Designing a minibinder against an Ecp2 effector protein

A phenylalanine, followed directly by a proline, sits in a surface loop of the target, an Ecp2 effector protein domain-containing protein from leotiomyceta. Facing it is a 67-residue minibinder.

The target sequence, which may be one domain of the protein: MKTSSLLLVLTSTATATVYKRFNFPGLEHMVAGQRLFPANVIAGFNADYSEYNASSWAKYVLAQCQGQFNASCDSTISLSAINSGTPKTRDWFGYVFRGGVPSKSDYHKAEQVEDTVVYIAQNKTRAH

The starting binder: MPIFPAPGYIAVQLPDREGREVAVSLDDDAVLTAYDLDGNVIRERQLPSPDVDSDDELVALARELLA

Predicted starting complex, target first:
Amino acid sequence: MKTSSLLLVLTSTATATVYKRFNFPGLEHMVAGQRLFPANVIAGFNADYSEYNASSWAKYVLAQCQGQFNASCDSTISLSAINSGTPKTRDWFGYVFRGGVPSKSDYHKAEQVEDTVVYIAQNKTRAH
Amino acid sequence: MPIFPAPGYIAVQLPDREGREVAVSLDDDAVLTAYDLDGNVIRERQLPSPDVDSDDELVALARELLA
Repeated sequence: MKTSSLLLVLTSTATATVYKRFNFPGLEHMVAGQRLFPANVIAGFNADYSEYNASSWAKYVLAQCQGQFNASCDSTISLSAINSGTPKTRDWFGYVFRGGVPSKSDYHKAEQVEDTVVYIAQNKTRAH
Repeated sequence: MPIFPAPGYIAVQLPDREGREVAVSLDDDAVLTAYDLDGNVIRERQLPSPDVDSDDELVALARELLA
């Protein structure tokens, strides 16, 4: 009895991860909350503020999710913020996350955060 | 062990005593905090200083917190 035909549905189109921009009012000043950061970080990235703008930095972080980390990346966040070092400067920060597709409740406002862009996986299988 | 900076703190991912993946952060207020994969705080400790001399020292503090 073969009620399952598991071979043909792997035409790879089902495995190609599509990422979409996730946006809602106020997100531009938000960071990832405790469900994502820091335990579900796959990788983090930073750069001097002069090296990118919000769009080009978001594209850089998304490219990491689509490439090196594609097997596990469920979402990205990219933003600018004041670093805690000396001197205090505005820098770009980005992270790629595992831990499933996030929702609005996974983000919250933080001081001196700007330029936040989030991408989320669109066609990944949901966890139970 | 992945170590990554963030605005206002630094964090490391490592296994706990039971082998489960957790993360430990040290913020500018010298609070060392452990998180599970659901984002729950599982431990917290106030340190005398937020400064660490090396990545190895951060890992050692994290292991001590999780012990």

Each step makes substitutions in the template, meaning the best design so far, and is judged against it. All structures and binding effects here are computed estimates that only experiments could confirm.

1. What does P2Q+A30G do to the starting binder? Neither P2, in its first strand, nor A30, in its fourth, is in steady contact with the target. The modelled interface improves, and this design becomes the template. Binder Q2 now hydrogen-bonds to the backbone of target I42, while G30 makes no lasting contact and binder E21 loses its salt bridge to target R98. The glutamine's hydrogen bond is a plausible source of the gain, though neither substitution is tested alone.

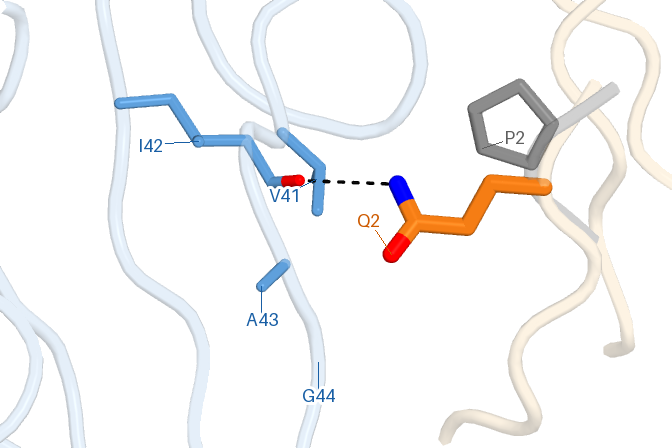
P2Q beside target V41, I42, A43 and G44, with the old side chain gray, the new one orange and target residues blue. Here and below, any dashes link polar atoms that lie close in one sampled model; the discussion ignores those that don't recur across predictions.

2. How does F4Y+P5I affect the first strand? Binder F4 rests against target F37, P38 and V41, and the P5 backbone hydrogen-bonds to target Y95. The variant is predicted to bind more weakly. Y4 gives up target P38 and reaches A43 and G44, while I5 keeps the backbone bond and adds target F93. Binder Q2 loses its hydrogen bond, so the strand may have shifted at a cost the new contacts do not repay.

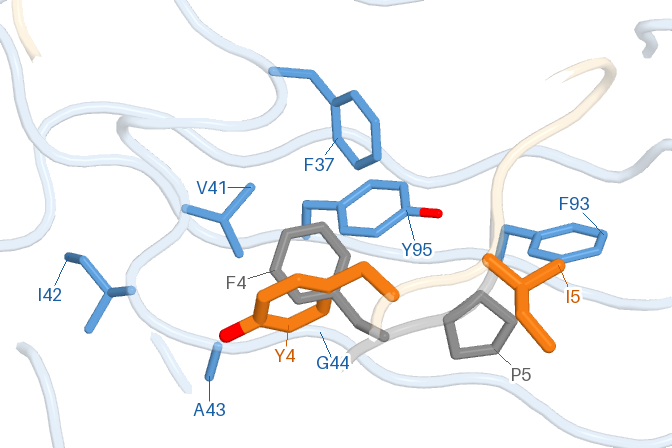
F4Y+P5I with target F37, V41, I42, A43, G44, F93 and Y95.

3. What happens with A6F? Binder A6, also in the first strand, lies against target F37. The modelled interface deteriorates, and the binder can no longer be placed reliably. A likely reading is that a space suited to a methyl group cannot easily hold a ring.

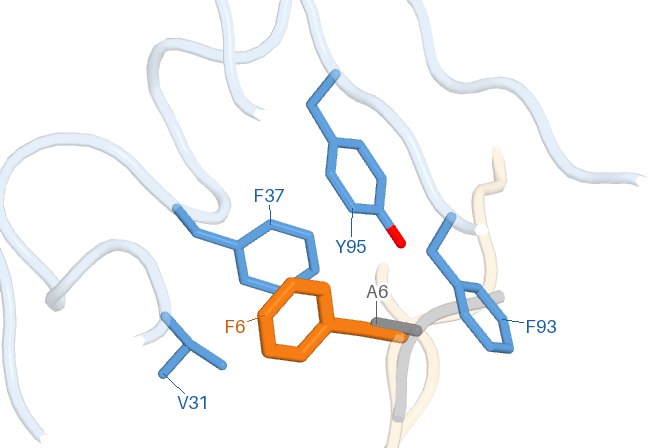
A6F among target V31, F37, F93 and Y95.

4. How does the binder fare with V41F? Its own V41 sits in a loop and only grazes target Q34. It is predicted to bind much more weakly, with no dependable position on the target. So faint an original contact does not explain so large an effect.

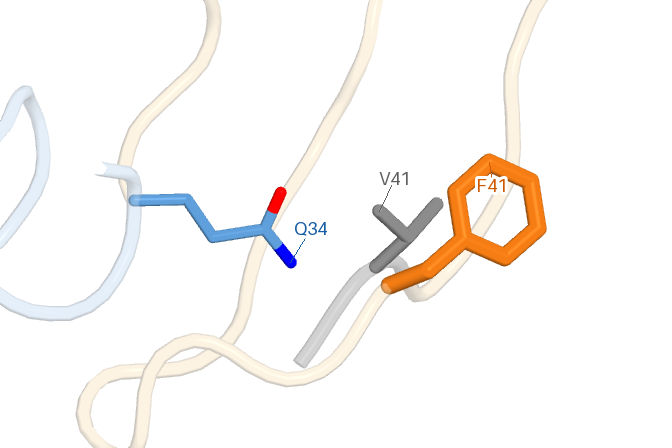
Binder V41F near target Q34, laid onto the template's pose.

5. What comes of A6D+A11L? Binder A6 touches target F37, and A11, in the second strand, touches target P38. The modelled interface deteriorates sharply, leaving the binding arrangement uncertain. Burying a charge beside an aromatic ring is generally costly, and leucine may crowd the proline, so either substitution could be responsible.

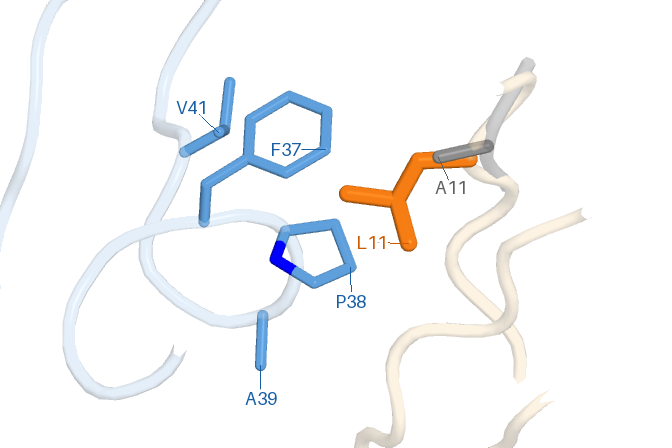
A11L laid onto the template's pose, with target F37, P38, A39 and V41.

6. What is the effect of P7I+A23V? Binder P7, in a loop, meets target A81 and F93, while A23, in the third strand, meets target P38 and A39. Predicted binding is far weaker, and no trustworthy contacts emerge. Removing proline may loosen the loop, and branched valine may be too wide for the alanine's place, but the two effects cannot be separated.

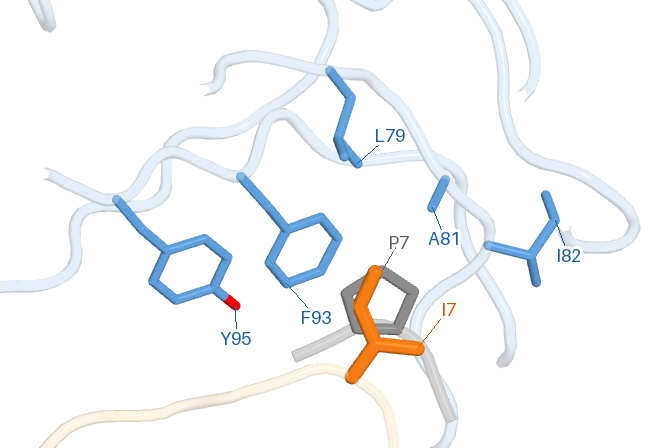
P7I with target L79, A81, I82, F93 and Y95.

7. How does the interface respond to G39T? This binder loop glycine hydrogen-bonds through its backbone to target Q34. The modelled interface deteriorates greatly, and the binder's placement becomes unclear. Glycine allows backbone angles and close approaches that threonine resists, and the loop may depend on them.

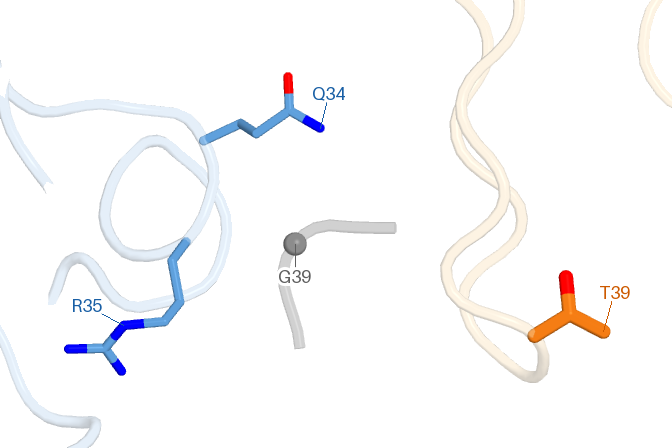
G39T beside target Q34 and R35, superimposed on the template's pose.

8. What does F4S+V41A change? Binder F4 contacts target F37, P38 and V41, whereas the binder's own V41 just brushes target Q34. This design is predicted to bind much more weakly and has no well-defined position. Small, polar serine probably leaves the nonpolar patch uncovered, although the loop substitution may also matter, given step 4.

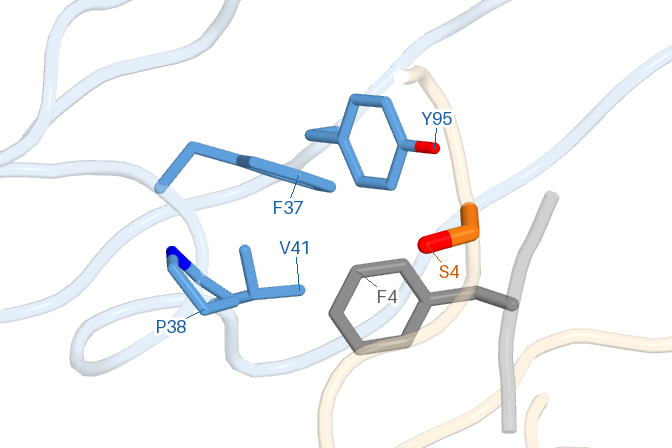
F4S with target F37, P38, V41 and Y95.

9. Where does Q2I+F4A lead? Binder Q2 bonds to the backbone of target I42, and F4 covers the patch around target F37. There is a large deterioration in the modelled interface, with no reliable complex to inspect. Isoleucine has no side-chain hydrogen bond to offer and alanine has no ring, so the first strand may lose its hold in both places.

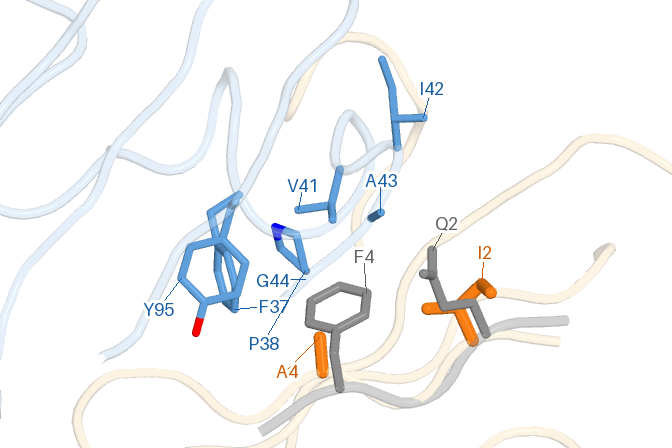
Q2I+F4A laid onto the template's pose, near target F37, P38, V41, I42 and Y95.

10. What follows from P7V+G39Y? In separate binder loops, P7 leans on target A81 and F93, and the G39 backbone bonds to target Q34. The pair is predicted to bind far more weakly, and its contacts are uncertain. As in steps 6 and 7, residues with unusual backbone preferences are replaced, which suggests that loop shape matters.

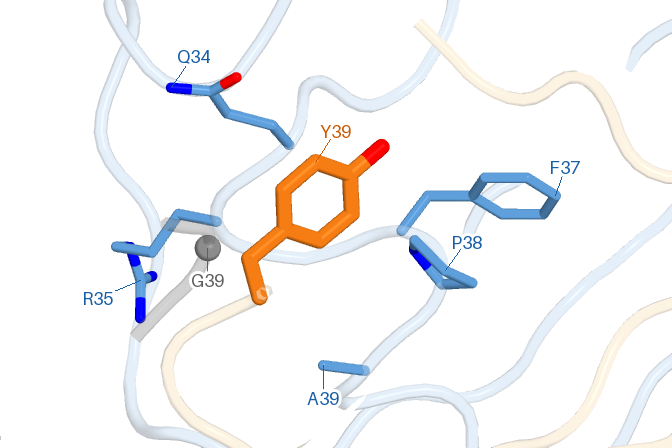
G39Y with target Q34, R35, F37, P38 and A39.

11. How does A6Y compare with the template? The binder alanine being replaced sits against target F37. The modelled interface deteriorates, and no clear placement results. Tyrosine goes the way of phenylalanine in step 3, consistent with limited room at this position.

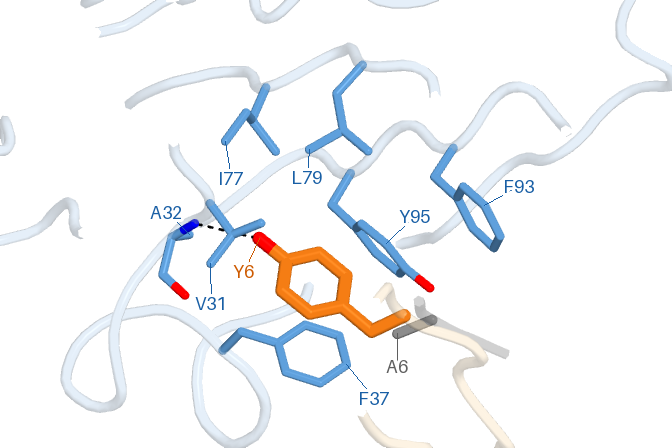
A6Y among target V31, A32, F37, I77, L79, F93 and Y95.

12. What about A23Y? Binder A23 faces target P38 and A39 from the third strand. Much weaker binding is predicted, without a settled orientation. A large ring here probably holds the strand away from the target loop, and crowding would also fit the valine-containing variant of step 6.

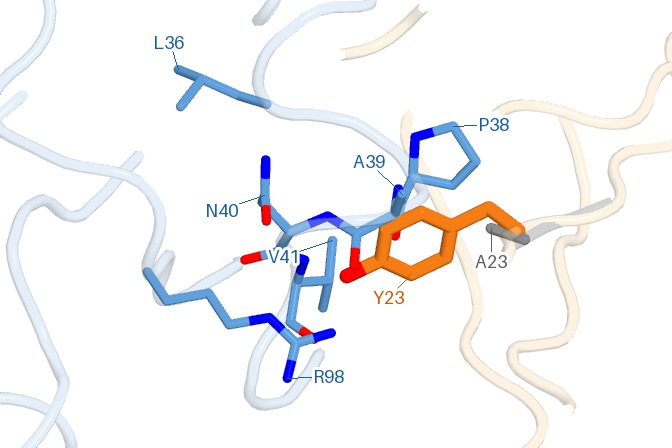
A23Y superimposed on the template's pose, with target L36, P38, A39, N40, V41 and R98.

13. What does L37K+D38Y do in the binder's loop? L37 touches target A39 and makes a backbone hydrogen bond to target N40, while D38 only skims target R35. The modelled interface deteriorates. K37 keeps the backbone bond but loses the contact with target A39, Y38 remains marginal, and binder E21 regains its salt bridge to target R98. Lost leucine packing may be the cause, as may a more positive loop near the target's arginine.

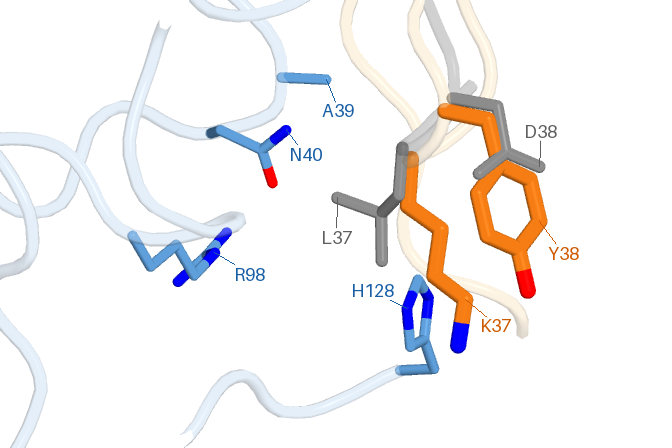
L37K+D38Y with target A39, N40, R98 and H128.

14. How does Q2F+P7I turn out? Binder Q2 hydrogen-bonds to the backbone of target I42, and P7 nestles against target A81 and F93. The variant is predicted to bind more weakly, and its position is in doubt. Losing the amide or the rigid proline could each account for this. Every replacement of P7 has come with another substitution, so its own share is unknown.

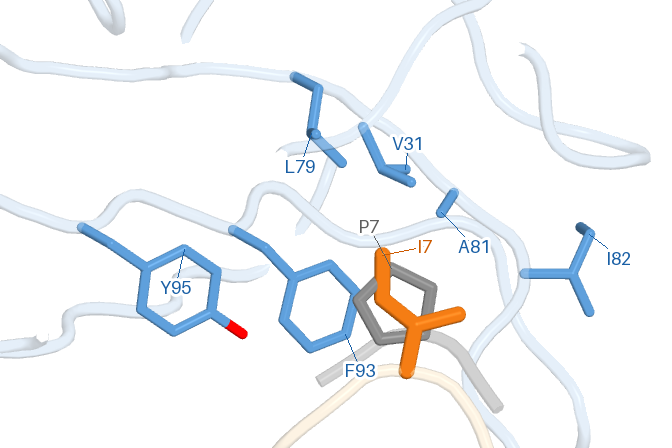
P7I beside target V31, L79, A81, I82, F93 and Y95.

15. What results from D38V? Binder D38 makes only glancing contact with target R35. The modelled interface deteriorates severely, and the binder has no convincing placement. The contacts do not explain this, though a branched, nonpolar residue may suit the loop poorly.

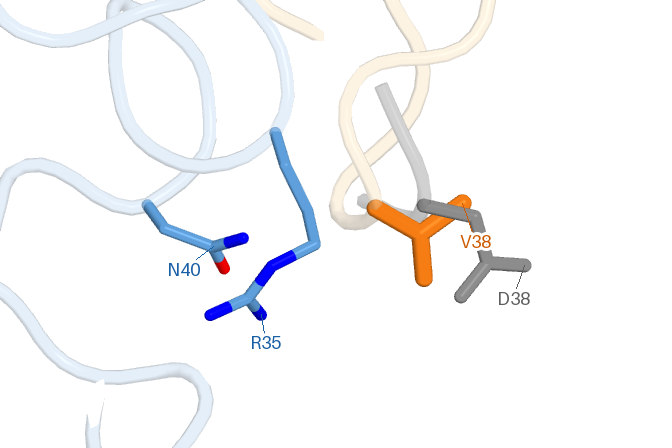
D38V near target R35 and N40, laid onto the template's pose.

16. How does the design fare with S25T+D38E? Binder S25, in the third strand, has no consistent target contact, and D38 lies at the fringe of target R35. The design is predicted to bind more tightly and becomes the template. T25 now touches target P38, binder A11 ceases to, and E38 still only grazes target R35. The salt bridge from binder E21 to target R98 returns. Threonine's added methyl group plausibly suits the proline ring, but the glutamate may share the credit.

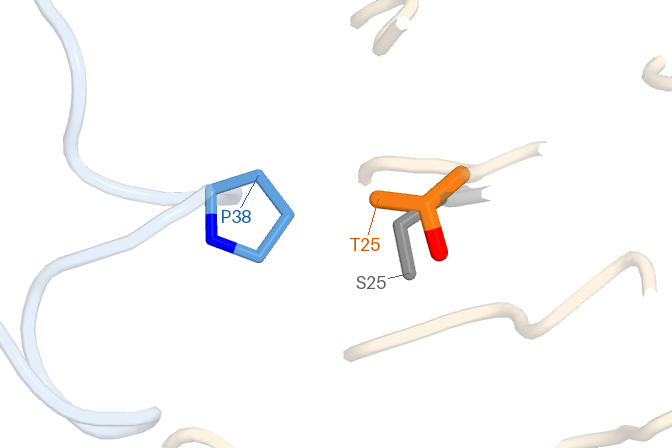
S25T beside target P38.

17. What difference does Y9M make? Binder Y9, in the second strand, lies against target F37. The modelled interface improves greatly, and the substitution is kept. M9 still contacts target F37, while binder P5 gains contact with target N46 and binder G8 forms a backbone-to-backbone hydrogen bond with target I82. Slimmer, more flexible methionine probably preserves the nonpolar packing while letting the neighbouring binder loop settle closer.

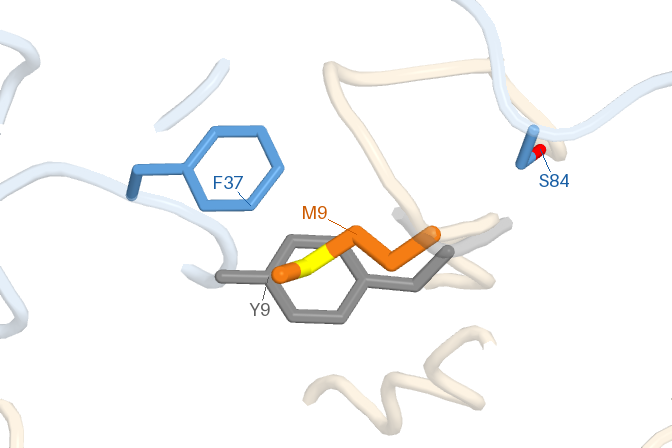
Y9M with target F37 and S84.

The best design overall carries P2Q+Y9M+S25T+A30G+D38E and is predicted to bind much more tightly than the start, with a confidently modelled interface.

Its sequence: MQIFPAPGMIAVQLPDREGREVAVTLDDDGVLTAYDLEGNVIRERQLPSPDVDSDDELVALARELLA

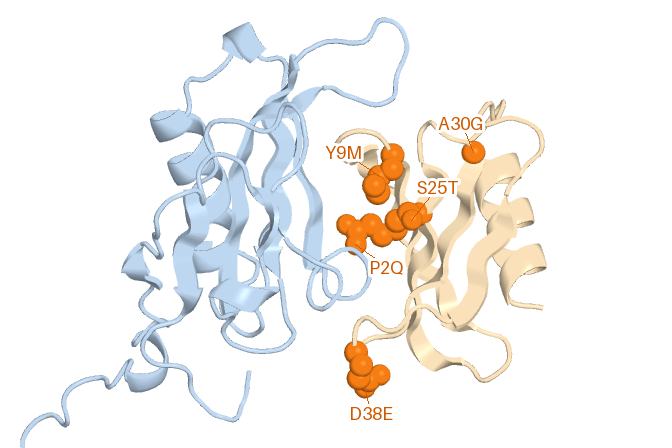
The whole final complex, with the target pale blue, the binder pale orange and side chains that differ from the start as orange spheres.

What, then, does this target want from a binder? The predictions favor a close nonpolar fit around target F37 and P38. In the binder, that means phenylalanine at 4, small alanines at 6 and 23, and methionine over tyrosine at 9, the one gain traced to a single substitution. Binder T25 and Y35 add packing against target P38, while P7 covers target A81 and F93, and L37 covers target A39.

Around this core, the favored design hydrogen-bonds to the target backbone through binder Q2, G8 and Q13, and uses its own backbone at P5, L37 and G39 to bond to target Y95, N40 and Q34. Acidic binder residues E21 and D28 pair with target R98 and K88, though neither is tested by substitution.

The predictions disfavor aromatic rings at binder positions 6, 23 and 41, valine at 38, and replacing G39. Giving up F4, P7 or L37 also looks unfavorable, although that evidence comes only from paired substitutions.